# Side-chain substitutions in a nanobody against a Pseudomonadota nucleotidyltransferase

The site on this nucleotidyltransferase mixes aliphatic and charged side chains across helices and a loop. A binder must cover the leucines and isoleucines without stripping water from neighbouring glutamates and leaving their charges unpaired. All structures and binding effects described here are computed, and none is measured experimentally.

Target sequence: MERLTRRLALARQALETLLELTILKAPNRIERDAAIQRFEYTVEACWKAAQAVLDTRFGVVVASPKPVVRACAQNGLLTEADGHAAMAMIDDHNLTSHTYNENLAAAIHGRLATHAGLMERWLEALENSAKVE

Starting nanobody: QVQLVESGGGSVQAGGSLRLSCAASGSISRLLVAGWYRQAPGKQRELVAAIDRDGGTLYADFVKGRFTISRDNAKNTVYLQMNSLKPEDTAVYYCKALELSPVGPGNLDPYWGQGTQVTVSS

Predicted starting complex, target first:
Amino acid sequence: MERLTRRLALARQALETLLELTILKAPNRIERDAAIQRFEYTVEACWKAAQAVLDTRFGVVVASPKPVVRACAQNGLLTEADGHAAMAMIDDHNLTSHTYNENLAAAIHGRLATHAGLMERWLEALENSAKVE
Amino acid sequence: QVQLVESGGGSVQAGGSLRLSCAASGSISRLLVAGWYRQAPGKQRELVAAIDRDGGTLYADFVKGRFTISRDNAKNTVYLQMNSLKPEDTAVYYCKALELSPVGPGNLDPYWGQGTQVTVSS
């Protein structure tokens, strides 16, 4: 319970930091890199919170991001469509170590608003599942 | 260095209005994003609204059109107009700003005000 509450709170905080930068229409490279960094840790916080919910509420133990996403879709914490979107989001997260490539950084940044909306829906479902106790 | 000072908080009856102000000191040209967070007792601090240097805005879902964020660059001030206030809006409201920094985590330095109390009675 305390670990689950802490994980959910960290994920919500991280998402809010990302959301602050998604409103920038024409970010410079420094601003873009900051948004990508916030995306990196927000994805990490979200799948770790999902892992804790699956373990605590569903008795499901999974240890890596894509299995967590699959289990969330199977247990109604993500829709089927959002499960596919989350898989694509994990791919972008894994690519963030290569954002010294300008074209890749721009492409990832262009998807951040979509990913943030997905994480908002995911985190809302996770929070609601935790509250039913 | 930027210092943020909130004002405009207080007590109002449900359905009433308040206008919060956040005056910034120091260099105003570096404020990339400014916004408002709130924290009720025993609850996690949550984003209320944000505004960027170009006037782009973001609102939390619970706002539901009741609040409006705005920015007056000449006065170096950010405002939150709060209408149709409800008892659940009772919280300490904090101003936050992000400044572009060439050093530090994420290349952005956050600044926080000390908070202003908003109390909405039924």
């Amino acid at each position: 319970m305390e670990r689950l509450t802490r994980r959910l709170a960290l994920a919500r905080q991280a998402l809010e930091t990302l959301l602050e930068l998604t409103i920038l229409k024409a970010p410079n490279r420094i601003e873009r890199d900051a948004a990508i960094q916030r995306f990196e840790y927000t994805v990490e916080a979200c799948w770790k919170a999902a892992q804790a919910v699956l373990d605590t509420r569903f008795g499901v133990v999974v240890a890596s991001p894509k299995p967590v996403v699959r289990a969330c879709a199977q247990n109604g914490l993500l829709t089927e469509a959002d499960g596919h979107a989350a898989m694509a989001m994990i791919d972008d997260h894994n690519l963030t170590s290569h954002t010294y490539n300008e074209n890749l950084a721009a492409a990832i940044h262009g998807r951040l608003a979509t990913h943030a909306g997905l994480m908002e829906r995911w985190l809302e479902a996770l929070e609601n599942s935790a509250k039913v106790e | 260095q930027v210092q943020l000072v909130e004002s405009g908080g207080g007590s109002v009856q449900a359905g009433g209005s308040l206008r919060l102000s956040c005056a910034a000191s120091g260099s105003i040209s570096r404020l990339l994003v400014a916004g408002w967070y709130r924290q009720a007792p025993g609850k996690q601090r949550e984003l209320v609204a944000a505004i960027d240097r170009d006037g782009g805005t973001l609102y939390a879902d619970f706002v539901k059109g009741r609040f409006t964020i705005s920015r007056d660059n000449a006065k170096n001030t950010v405002y939150l107009q709060m209408n149709s206030l409800k008892p659940e809006d009772t919280a300490v409201y904090y101003c936050k700003a992000l400044e572009l920094s060439p050093v530090g985590p994420g290349n952005l330095d956050p600044y926080w005000g000390q908070g202003t109390q908003v109390t909405v009675s039924s």

Numbering is sequential along each chain and follows no antibody scheme. Each step modifies the current lead, initially the starting nanobody, and is compared with it. Substituted residues always belong to the binder.

## Step 1: Val33 to Thr

With Val33 changed to Thr in CDR1, the modelled complex seems more loosely bound. Valine lightly contacts target Glu20, Leu21, Ile23 and Leu24, whereas the variant has no reliable pose. A hydroxyl may be poorly accommodated among these largely aliphatic neighbours. Val33 stays.

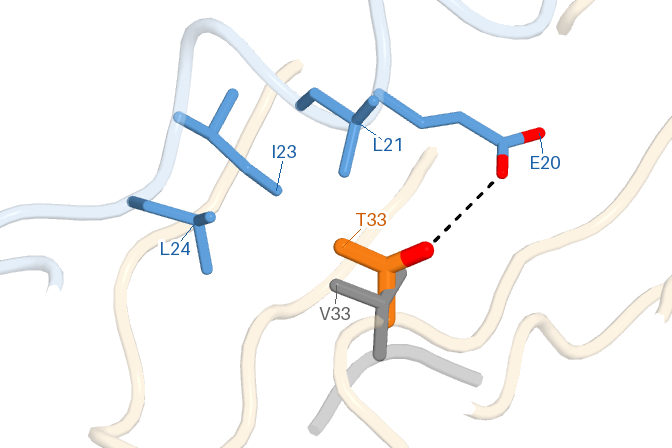
Val33 to Thr near target Glu20, Leu21, Ile23 and Leu24, with the old side chain gray, the new one orange and target residues blue. Here and below, any dashes link polar atoms that lie close in one sampled model; the description keeps to bonds found in a majority of the models.

## Step 2: Leu32 to Ile

The Leu32 to Ile variant is predicted to be a better binder than the current lead. In CDR1, leucine rests against target Leu24 and Glu31, while isoleucine keeps only Glu31. The contacts do not explain the gain, although β-branching might favor a useful loop conformation. Ile32 is carried forward.

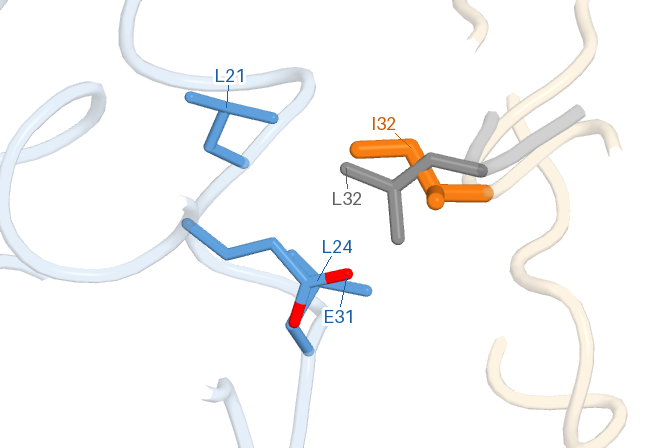
Leu32 to Ile beside target Leu21, Leu24 and Glu31.

## Step 3: Gly56 to Asn

Where Gly56 becomes Asn, predicted affinity climbs. This CDR2 glycine only grazes target Ile23, but asparagine lies against target Lys25. A small polar side chain plausibly adds contact while suiting this charged part of the loop. Asn56 joins the lead.

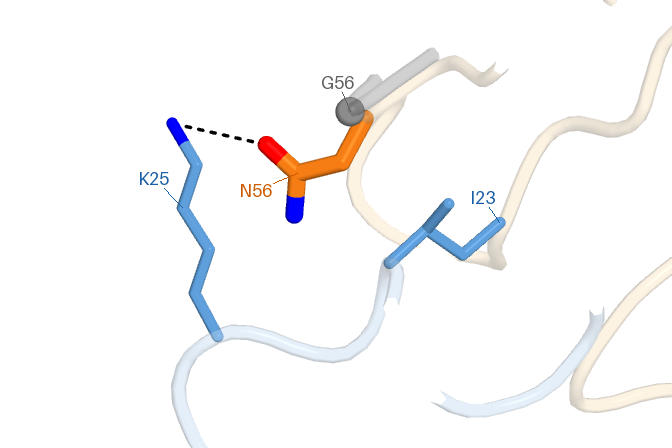
Gly56 to Asn beside target Ile23 and Lys25.

## Step 4: Arg53 to Lys

It would seem that changing Arg53 to Lys in CDR2 leaves predicted affinity lower. Arginine forms a salt bridge with target Glu31, which lysine hardly reaches. Since charge is conserved, the guanidinium group's reach and geometry probably matter. Arg53 is retained.

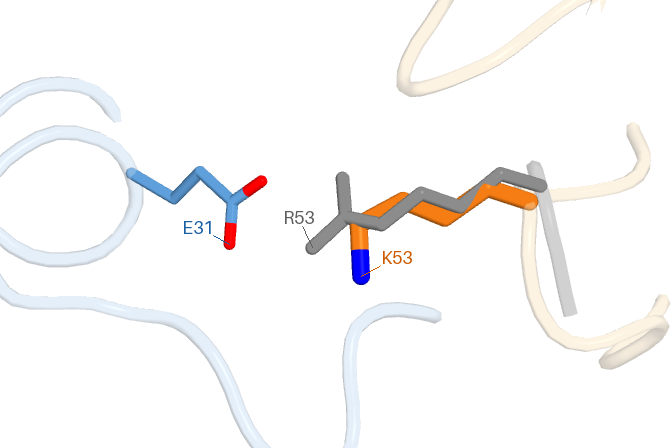
Arg53 to Lys beside target Glu31.

## Step 5: Leu98 to Phe

With Leu98 changed to Phe in CDR3, the complex is predicted to be more loosely bound. Phenylalanine keeps leucine's contact with target Glu20 and adds target Arg38, while binder Tyr37 gains packing against Glu20. These additions do not account for the loss; a rigid ring may simply fit less well. Leu98 remains.

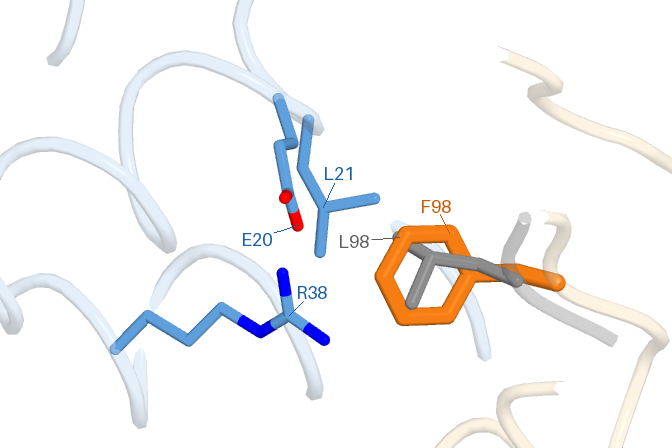
Leu98 to Phe among target Glu20, Leu21 and Arg38.

## Step 6: Asp52 to Ile and Gly106 to Phe

The variant combining Asp52 to Ile with Gly106 to Phe looks, in the model, like a far worse binder. In the lead, CDR2 Asp52 sits against target Ile23 and Leu24, and CDR3 Gly106 skims target Ile30, Ala34 and Gln37. The variant cannot be placed with confidence. Either substitution could cause crowding, but their effects are inseparable here, and neither is kept.

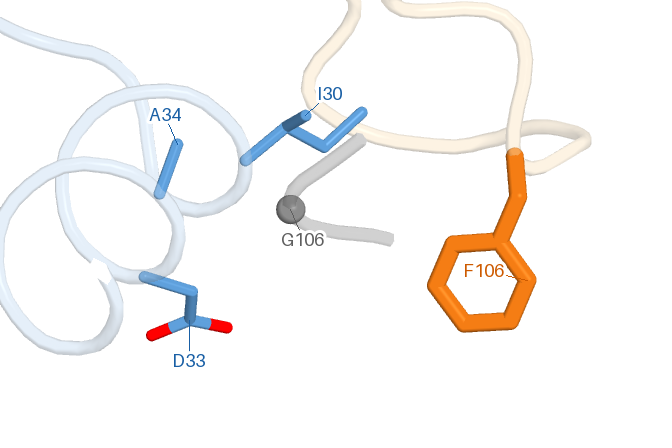
Gly106 to Phe, superposed on the earlier design's pose, near target Ile30, Asp33 and Ala34.

## Step 7: Leu108 to Asp

Where Leu108 becomes Asp in CDR3, computed affinity slips. Leucine covers target Leu21 and Ala34, whereas aspartate instead packs and forms a salt bridge with target Arg38. Binder Leu100 also gains contact with target Glu31 and Ala34. The ion pair apparently fails to repay the lost hydrophobic cover, and Leu108 stays.

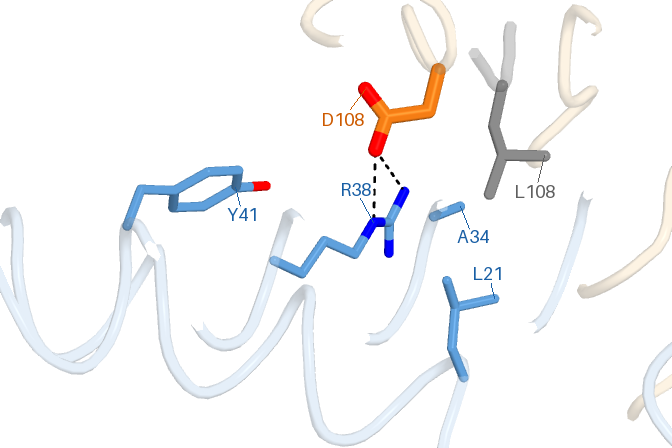
Leu108 to Asp among target Leu21, Ala34, Arg38 and Tyr41.

## Step 8: Ile51 to Tyr

Changing Ile51 to Tyr would seem to leave predicted affinity much lower. This CDR2 isoleucine makes only marginal contact with target Ile23, yet the variant yields no dependable pose. The position commonly faces the nanobody core, so tyrosine may disturb the loop's support. Ile51 is retained.

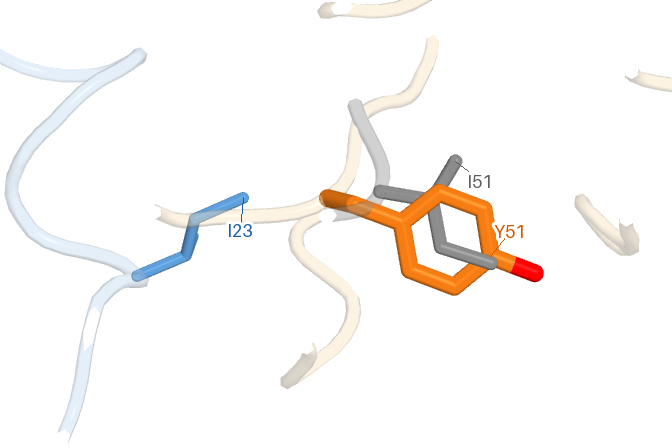
Ile51 to Tyr, superposed on the earlier design's pose, near target Ile23.

## Step 9: Arg53 to Phe and Leu100 to Lys

With Arg53 changed to Phe and Leu100 to Lys, the modelled complex seems far more loosely bound. Its binding geometry is uncertain. Phenylalanine cannot reproduce the salt bridge to target Glu31, and lysine introduces charge where CDR3 Leu100 meets target Ile30. Either or both could be responsible, and both are discarded.

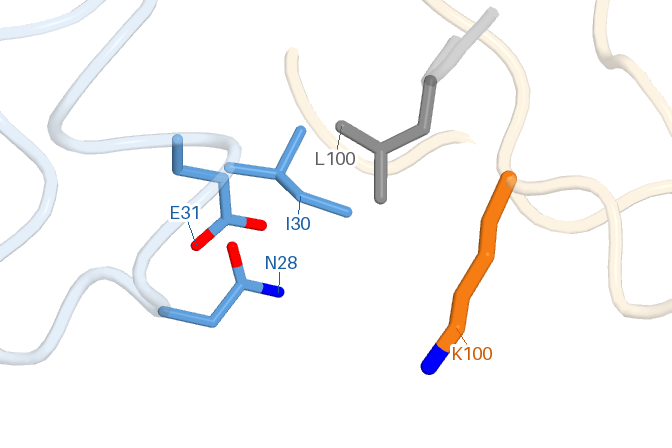
Leu100 to Lys, superposed on the earlier design's pose, near target Asn28, Ile30 and Glu31.

## Step 10: Ala50 to Ile

The Ala50 to Ile variant is predicted to bind better than the current lead. Alanine in CDR2 only brushes target Ile23, whereas isoleucine packs against both Ile23 and target Glu20. The larger aliphatic group probably fills space left open in this lead. Ile50 is carried forward.

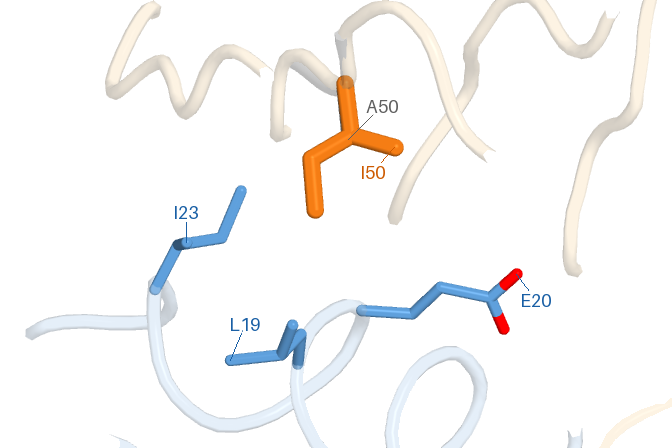
Ala50 to Ile beside target Leu19, Glu20 and Ile23.

## Step 11: Asp54 to Glu

Where Asp54 becomes Glu in CDR2, predicted affinity is essentially preserved. Aspartate has no persistent target contact, and the longer glutamate just reaches target Lys25. So faint an encounter apparently contributes little, and the lead keeps Asp54.

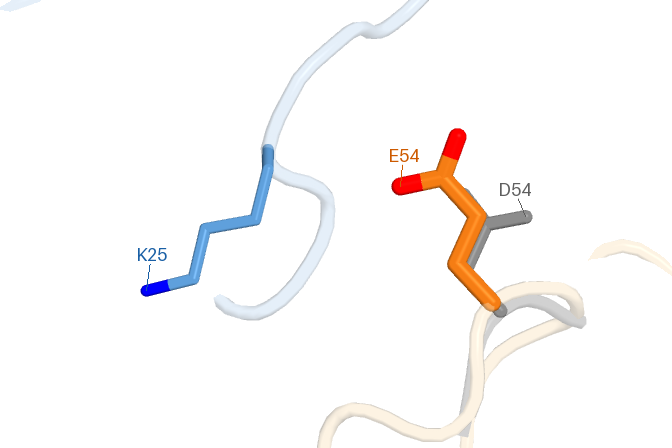
Asp54 to Glu near target Lys25.

## Step 12: Ile32 to Leu

Returning Ile32 to Leu would seem to leave computed affinity lower. Leucine regains target Leu24 while keeping target Glu31. This agrees with step 2: the preference for isoleucine persists, unexplained by direct contacts. Ile32 stays.

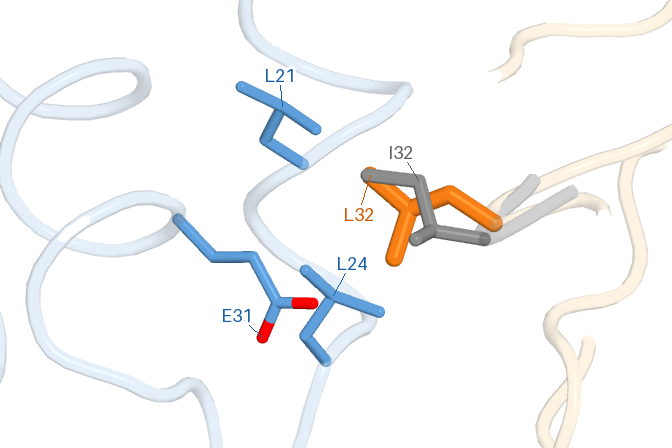
Ile32 to Leu beside target Leu21, Leu24 and Glu31.

## Step 13: Leu98 to His

With Leu98 changed to His, the complex is predicted to be far more loosely bound. Leucine lies against target Glu20, but no credible pose emerges for histidine. Together with step 5, this suggests that rings fit poorly here, with polarity perhaps adding a further penalty. Leu98 remains.

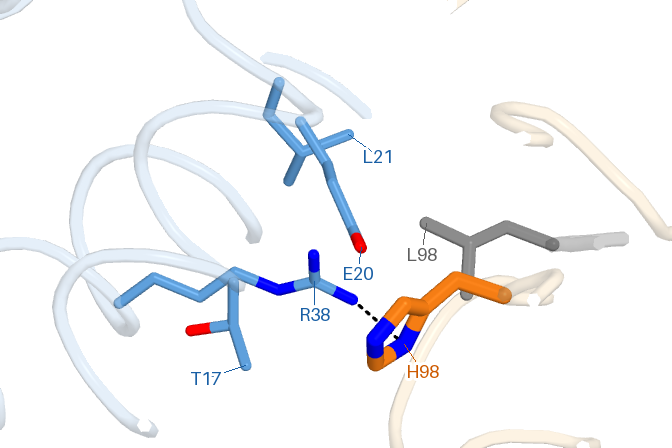
Leu98 to His among target Thr17, Glu20, Leu21 and Arg38.

## Step 14: Asp52 to Ser and Asp54 to Glu

The variant combining Asp52 to Ser with Asp54 to Glu looks like a better binder in the model. Ser52 keeps aspartate's contact with target Ile23 but relinquishes target Leu24. Position 54, previously unengaged, now packs against target Leu24 and Lys25 and hydrogen-bonds to the backbone of target Lys25 and Ala26. Binder Val33 and Arg53 also close onto Leu24, and binder Asn56 hydrogen-bonds to the Ile23 backbone.

Glu54 alone is neutral in step 11, so the gain appears to require Ser52, whether by itself or in partnership. A smaller, uncharged residue may let CDR2 settle closer to the target loop. Both substitutions join the lead.

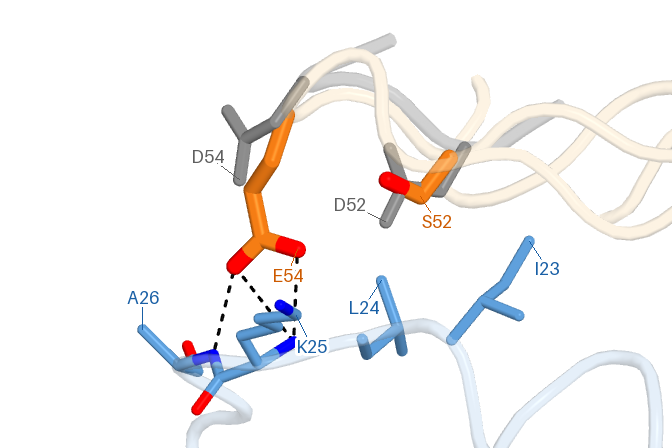
Asp52 to Ser and Asp54 to Glu beside target Ile23, Leu24, Lys25 and Ala26.

## Step 15: Ile50 to Ala

Where Ile50 reverts to Ala, predicted affinity is roughly preserved. Packing against target Glu20 and Ile23 dwindles to slight contact with Ile23. Meanwhile, binder Ser52 gains a hydrogen bond to the Ile23 backbone, and binder Asp61 approaches the like-charged target Glu120. The new bond may offset the lost packing, making bulk less important than in step 10. The lead keeps Ile50.

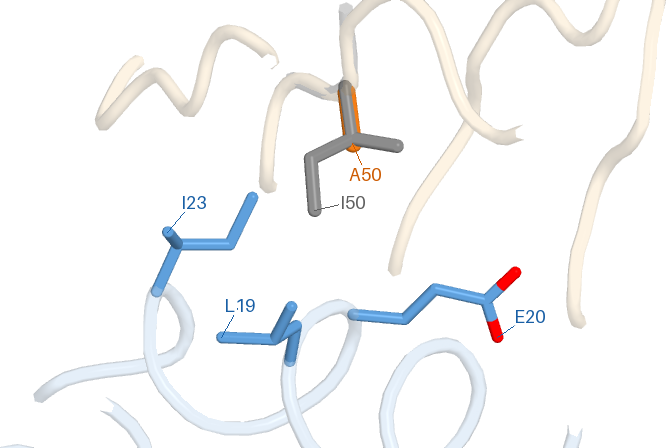
Ile50 to Ala beside target Leu19, Glu20 and Ile23.

## The resulting design

The best design is that of step 14, carrying Leu32 to Ile, Ala50 to Ile, Asp52 to Ser, Asp54 to Glu and Gly56 to Asn. It is predicted to bind far better than the starting nanobody, with a confidently modelled interface.

Final nanobody: QVQLVESGGGSVQAGGSLRLSCAASGSISRLIVAGWYRQAPGKQRELVAIISREGNTLYADFVKGRFTISRDNAKNTVYLQMNSLKPEDTAVYYCKALELSPVGPGNLDPYWGQGTQVTVSS

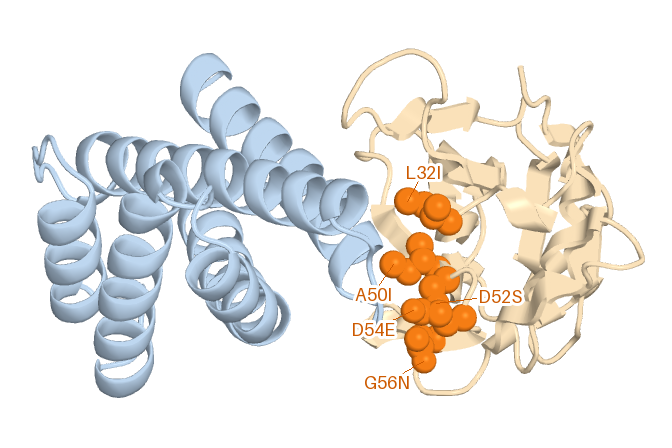
The whole final complex, with the target pale blue, the binder pale orange and side chains that differ from the start as orange spheres.

## What the target wants from a binder

The predictions favor aliphatic cover for the target's nonpolar surface: binder Val33 on Leu24, Leu100 on Ile30, and Leu108 on Leu21 and Ala34. They also favor Ile32, Leu98 against target Glu20, and Arg53 paired with target Glu31. Along the target loop, they favor Ser52 together with Glu54, plus Asn56, the last two bonding to its backbone. With these present, position 50 accepts either isoleucine or alanine.

Several modelled contacts persist without being tested by substitution. Binder Tyr37 and Lys96 engage target Glu20, binder Gln44 and Leu47 meet target Ala9 and Glu16 respectively, and binder Leu58 covers target Leu19 and Ile23.

The predictions disfavor threonine at binder position 33, lysine at 53, aspartate at 108, and the rings tried at 51 and 98. Ile52 with Phe106, and Phe53 with Lys100, are disfavored as pairs. Added contacts alone are a poor guide, since the identity and fit of each side chain appear to matter more.